# Substitutions in a nanobody designed against a probable 4-carboxymuconolactone decarboxylase

The target was a probable 4-carboxymuconolactone decarboxylase. Its site comprised the C-terminal helix, the short tail after it, and nearby helix and loop segments.

Target sequence: MEHINQFEKGLENRKKVLGASHVEKSWASADEFNRPMQKLVTEYCWGEIWGDDTLPFKTRSMLNLAMLTAMSQHHELAAHVKGALTNGVTKDEIRAVLMQASVYCGVPLALAAFRVASQAISAYEADAAKA

Starting nanobody (VHH) sequence: QVKLEESGGGLVQAGGSLRLSCAASGRTDSINYLGWFRQTPGKERELVAAIIPTLGSTHYADSVKGRFTISRDNAKSTVYLQMNSLKPEDTAVYYCAAKRFGGEYDYWGPGTQVTVSS

Predicted starting complex, target first:
Amino acid sequence: MEHINQFEKGLENRKKVLGASHVEKSWASADEFNRPMQKLVTEYCWGEIWGDDTLPFKTRSMLNLAMLTAMSQHHELAAHVKGALTNGVTKDEIRAVLMQASVYCGVPLALAAFRVASQAISAYEADAAKA
Amino acid sequence: QVKLEESGGGLVQAGGSLRLSCAASGRTDSINYLGWFRQTPGKERELVAAIIPTLGSTHYADSVKGRFTISRDNAKSTVYLQMNSLKPEDTAVYYCAAKRFGGEYDYWGPGTQVTVSS
Repeated sequence: MEHINQFEKGLENRKKVLGASHVEKSWASADEFNRPMQKLVTEYCWGEIWGDDTLPFKTRSMLNLAMLTAMSQHHELAAHVKGALTNGVTKDEIRAVLMQASVYCGVPLALAAFRVASQAISAYEADAAKA
Repeated sequence: QVKLEESGGGLVQAGGSLRLSCAASGRTDSINYLGWFRQTPGKERELVAAIIPTLGSTHYADSVKGRFTISRDNAKSTVYLQMNSLKPEDTAVYYCAAKRFGGEYDYWGPGTQVTVSS
């Protein structure tokens, strides 16, 4: 593994998937307490794991949607629905992932995820109007 | 890089129609939104219409709703603006533009003039 470029690679990947404004705000608000976590997320999650070509970004996004649904991590789910759209996951594919989660994780859990996903898709659509 | 090139502008009588085209080439996989802006001299560019290729969703400025339709040719990486029931106030330079999620419209075509005579 190449460690020298993991921060730069991770920053690029994170901005591509979650949006440059979102990532810049996260780093701008970082302080001495949480900066080590921001560094770990950027280098390891986004650099090493997302940077592994074994799975394309589209596939990794769909995996995250299922896992975040299962864990009821709605804040992160909203961000990753938008990331999934950016990575070419379609609305029908998002529905299919959440329907699969309903069978394996439970209907009430998936219903909550559908509400989060609907709101995130609407926000993504609204971003088209921002000049 | 992403390159955008407009065509289809010209002179038309009020009440008439025009269809603008925007050809996109280059690293088009990096763009998430495509749109049409227009600008009259001395004013800021205004968003007229936008489309999200992955969703097919569209957005229109209030001033053009019901008269303009944005669409995309999936096979040719081309975006269209069909402009019907044109009014003299639609006279402007029309620009095709592209945006990444969470960013701004950073990719611009050179523009095409649309002139609507009364």

All structures and changes in binding were computed from modelled interfaces, not measured. Residues are numbered sequentially along each chain, not by an antibody scheme. Each step was built on and compared with the current lead, initially the starting nanobody.

## Step 1: Y33R and Y105W

With Y33R and Y105W, predicted affinity was far lower. In the current lead, Y33 in CDR1 hydrogen-bonded to target D127 and the backbone of target Y124, while Y105 in CDR3 bonded to the backbone of target A128 and rested against K130 and A131. The variant could not be placed reliably. Arginine lacks a ring and tryptophan a hydroxyl, so either could have disturbed the fit.

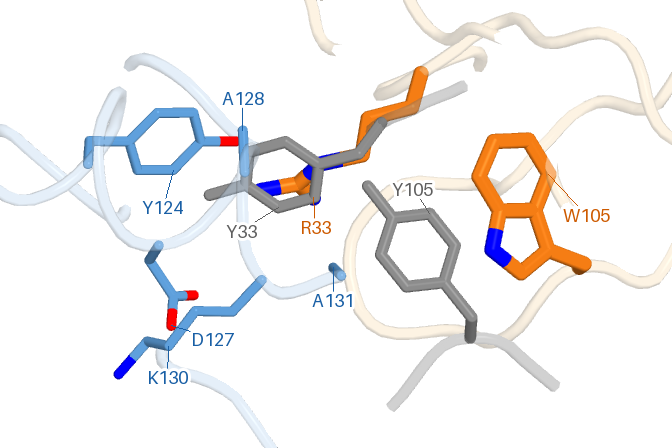
Y33R and Y105W near target Y124, D127 and A128, with old side chains in gray, new ones in orange and target residues in blue. Each close-up shows one of several predicted models, with close polar atoms joined by dashes; only those that persist from model to model count as bonds in the text.

## Step 2: Y33V, I52P and F101M

Predicted affinity decreased sharply with Y33V, I52P and F101M. All three original side chains touched target Y124, and I52 in CDR2 also met target E125 and A128. No dependable binding geometry emerged. Losing two rings and introducing proline may have dismantled the surface around the target tyrosine.

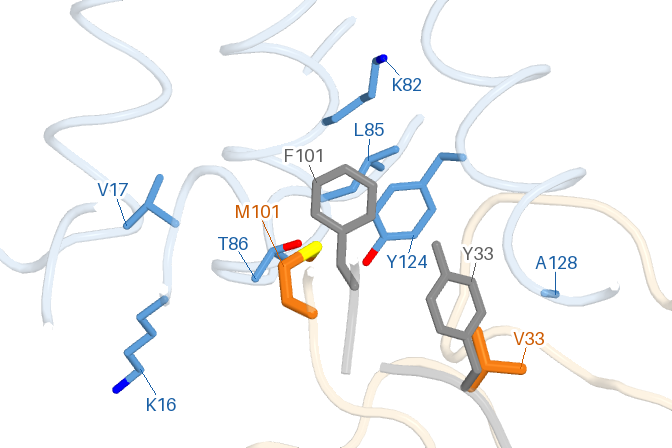
F101M and Y33V, overlaid on the earlier pose, with target K82, Y124 and A128.

## Step 3: L34Y and S57T

L34Y with S57T was predicted to be harmless but offered no gain, and was not kept. Binder position 34 had no persistent target contact with either side chain. Threonine at 57 preserved serine's hydrogen bond to target E125, as their shared hydroxyl would suggest. New polar contacts from binder D29 and N32, alongside a lost contact with target L18, brought no net benefit.

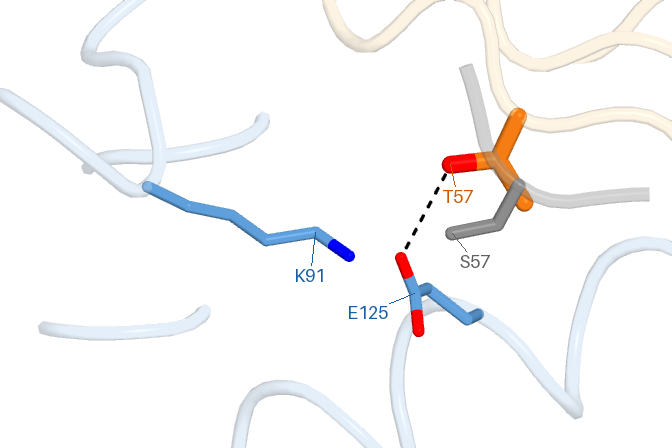
S57T beside target K91 and E125.

## Step 4: I52K, L55Y and E104I

Together, I52K, L55Y and E104I were predicted to be very harmful. Binder I52 had lain along the terminal helix and L55 against target L85, I121 and E125, whereas E104 only grazed target A131. The variant's placement was uncertain. A charge and a bulky ring may have suited the aliphatic CDR2 patch poorly.

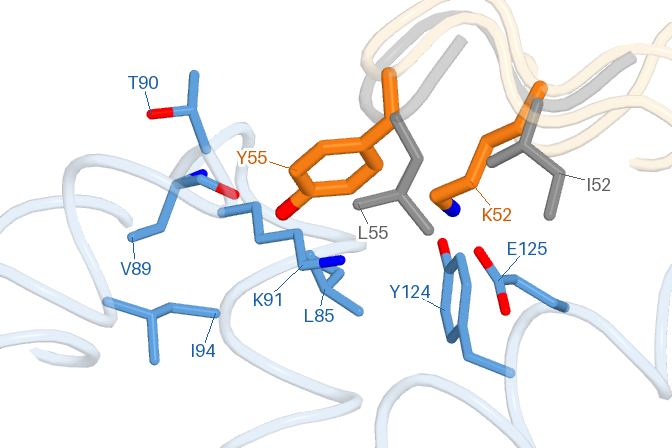
L55Y and I52K, overlaid on the earlier pose, with target L85, K91, Y124 and E125.

## Step 5: Y33V, T54K and S57E

Predicted affinity was lower after Y33V, T54K and S57E. Binder V33 still touched target D127 and A128 but lost the tyrosine's hydrogen bonds, and Y105 lost its backbone bond too. Binder E57 put a negative charge beside target E125. These costs probably outweighed a new hydrogen bond from binder K54 to the backbone of target T86.

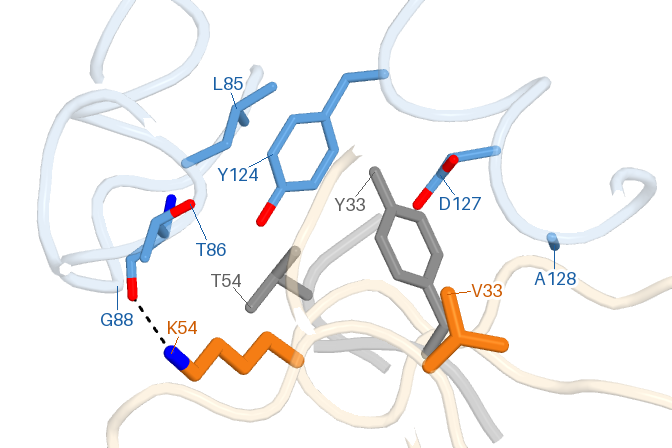
Y33V and T54K with target T86, Y124, D127 and A128.

## Step 6: Y105F

Y105F alone decreased predicted affinity greatly. Removing the hydroxyl eliminated the hydrogen bond to the backbone of target A128, and the ring, formerly against target K130 and A131, now only brushed K130. Binder K99 also lost its bond to the K130 backbone. The hydroxyl appeared to hold the ring in place against the target's tail.

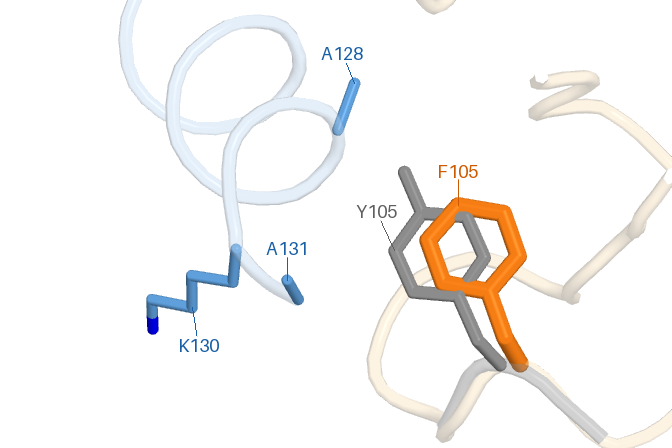
Y105F beside target A128, K130 and A131.

## Step 7: K99Q

K99Q was predicted to be strongly harmful. Binder K99 in CDR3 had formed a salt bridge with target D127 and hydrogen bonds to the backbones of D127 and K130. With glutamine, no credible complex was obtained. Lysine's positive charge suits both an aspartate and the exposed carbonyls at a helix's C-terminal end, a role that the shorter, neutral glutamine probably could not fill.

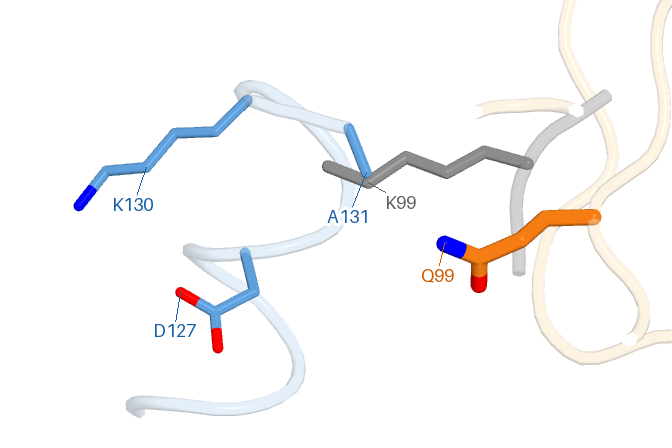
K99Q with target D127, K130 and A131.

## Step 8: Y33K and K99Y

The pair Y33K and K99Y gave much lower predicted affinity. Both original residues engaged target D127 and the nearby backbone, and the variant had no reliable pose. The exchange kept a lysine and a tyrosine in the region, suggesting that their exact placement mattered.

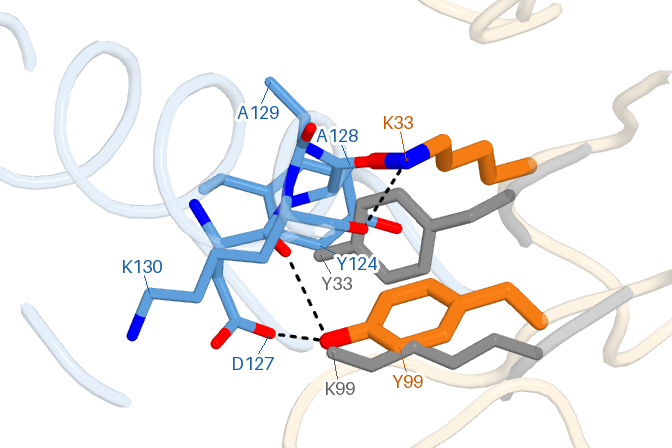
Y33K and K99Y with target Y124, D127 and K130.

## Step 9: L55G

Predicted affinity decreased steeply with L55G. This CDR2 leucine had spanned target L85 on one helix and I121 and E125 on another. The glycine variant could not be positioned with confidence, plausibly because it removed that hydrophobic bridge and made the loop more flexible.

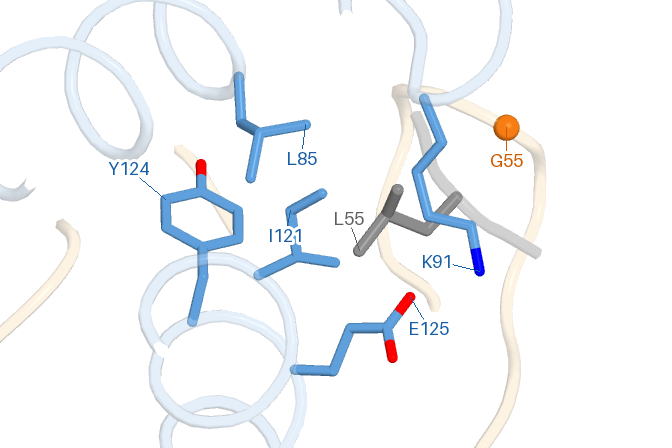
L55G near target L85, I121 and E125.

## Step 10: S57H

S57H increased predicted affinity, and the variant became the current lead. Histidine stayed against target E125 but lost the hydrogen bond that serine had made. Its ring may have offered a broader contact surface. Binder D29 gained a salt bridge with target K16, but this had also appeared in steps 3 and 5 without an improvement, so the contacts did not fully explain the gain.

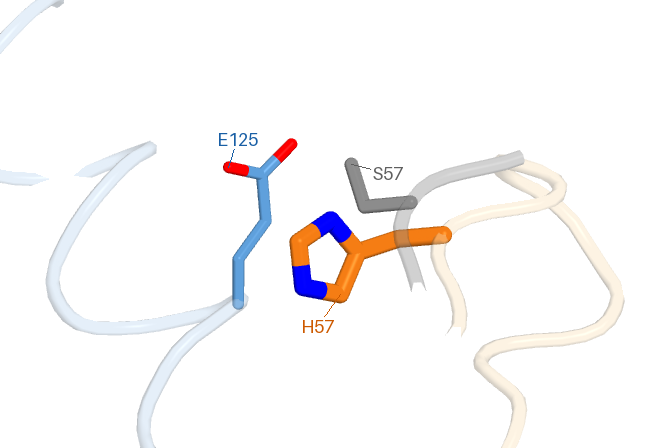
S57H beside target E125.

## Step 11: F101Y

Predicted affinity was essentially unchanged by F101Y, and the current lead stood. The added hydroxyl in CDR3 hydrogen-bonded to target K82, and the ring kept its contact with target Y124 while trading L18 and G19 for D127. Binder I52 lost contact with target A128. Gains and losses seemed to cancel.

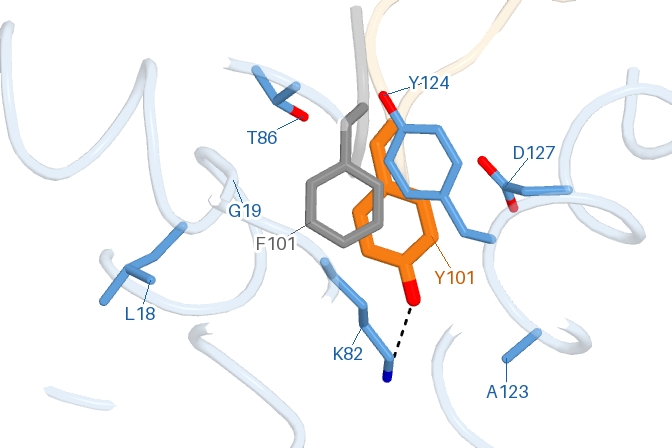
F101Y among target L18, G19, K82, Y124 and D127.

## Step 12: D29N, Y33N and A50S

Combining D29N, Y33N and A50S made predicted affinity far lower. The substitutions removed the charge paired with target K16, took away the ring lying on target Y124, D127 and A128, and made a small nonpolar neighbour of A128 polar. No trustworthy pose resulted, and the three effects could not be separated.

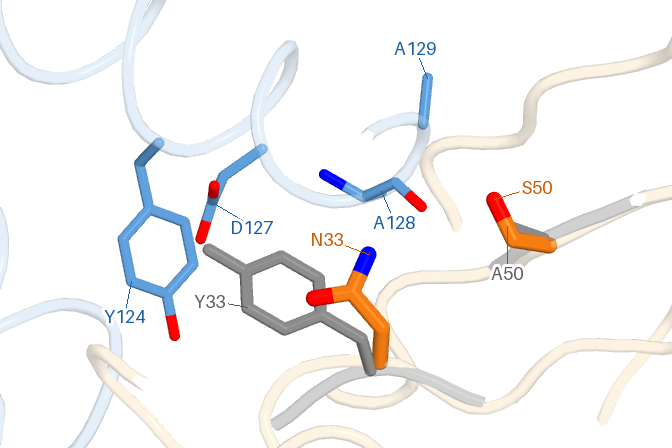
Y33N and A50S, overlaid on the earlier pose, with target Y124, D127 and A128.

## Step 13: K99Q

K99Q, now made alongside H57, again caused a large decrease in predicted affinity. The lysine in the current lead still paired with target D127 and bonded to the nearby backbone, and glutamine again left the complex poorly defined. The CDR2 improvement apparently could not compensate.

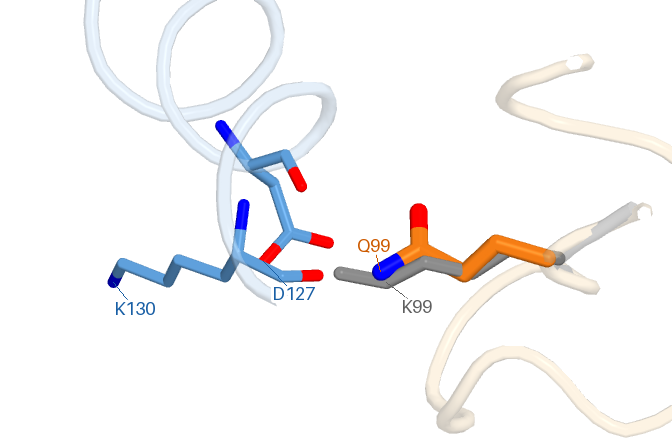
K99Q, overlaid on the earlier pose, with target D127 and K130.

## Step 14: R27W and G103E

R27W and G103E were jointly predicted to be helpful, and both entered the current lead. In CDR1, R27 gave up a salt bridge with target E12, and tryptophan found no lasting contact. In CDR3, E103 hydrogen-bonded to the backbone of target A20, where glycine had no steady partner.

Binder K99 and F101 gained close contact with target D127, and binder E104 with A131, although K99 lost its bond to target K130 and F101 its contact with L18. A better-seated CDR3 may explain the gain, but neither substitution was tested alone.

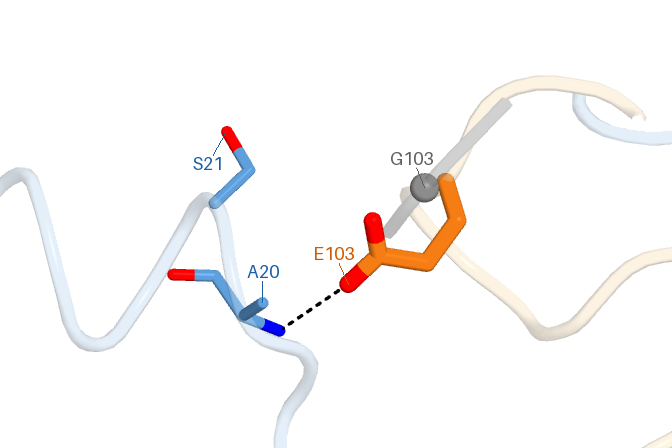
G103E near target A20 and S21.

## Step 15: T54V, F101Y and E104P

Predicted affinity was higher with T54V, F101Y and E104P, and all three were kept. Binder T54 had lacked a stable contact, whereas the similarly sized but nonpolar valine settled against target L85, G88 and T90. Binder Y101 again hydrogen-bonded to target K82. Proline at 104 only skimmed target A131, which glutamate had rested against, but may have stiffened CDR3.

Nearby, binder N32 met target T86, and binder L55 shifted from target Y124 to I121. Since F101Y had been neutral in step 11, the gain may have come from the other substitutions or from the combination.

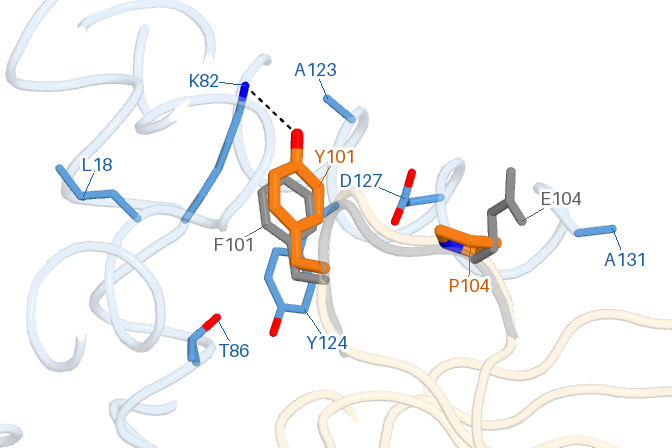
F101Y and E104P with target K82, Y124, D127 and A131.

## The design carrying R27W, T54V, S57H, F101Y, G103E and E104P

The product of step 15 was the best design overall, with a confidently modelled interface and far higher predicted affinity than the start. The bond from binder E103 to target A20 was not among its final contacts.

Final sequence: QVKLEESGGGLVQAGGSLRLSCAASGWTDSINYLGWFRQTPGKERELVAAIIPVLGHTHYADSVKGRFTISRDNAKSTVYLQMNSLKPEDTAVYYCAAKRYGEPYDYWGPGTQVTVSS

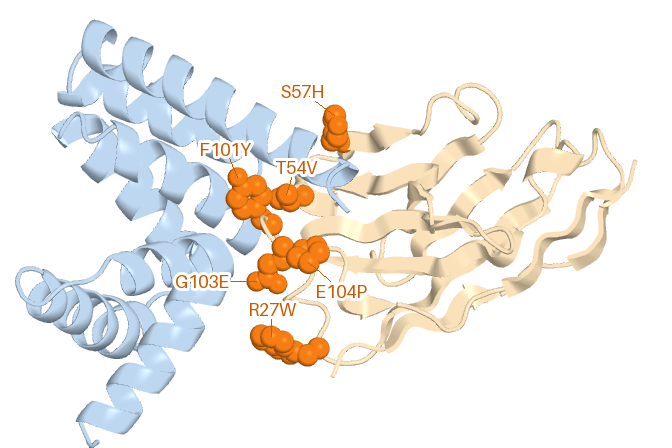
The final complex, with the target in pale blue, the binder in pale orange and side chains that differ from the start as orange spheres.

The predictions favored a binder that gripped the end of the target's terminal helix with precisely placed polar groups: lysine at binder position 99 for target D127, and tyrosine at 105 for the backbone of target A128. Tyrosine at 33, bonded to the backbone of target Y124, appeared to belong to this core, although it was only ever replaced alongside other residues.

Around that core, they favored aliphatic side chains in CDR2, most clearly leucine at 55 against target L85 and I121, with less direct support for isoleucine at 52 and valine at 54. Histidine suited binder position 57 beside target E125, and either phenylalanine or tyrosine served at 101 against target Y124. The predictions argued against neutralizing position 99, removing the hydroxyl at 105 or stripping the side chain from 55. On the weaker evidence of combined substitutions, they also disfavored a charge or proline at 52 and an acidic residue facing target E125.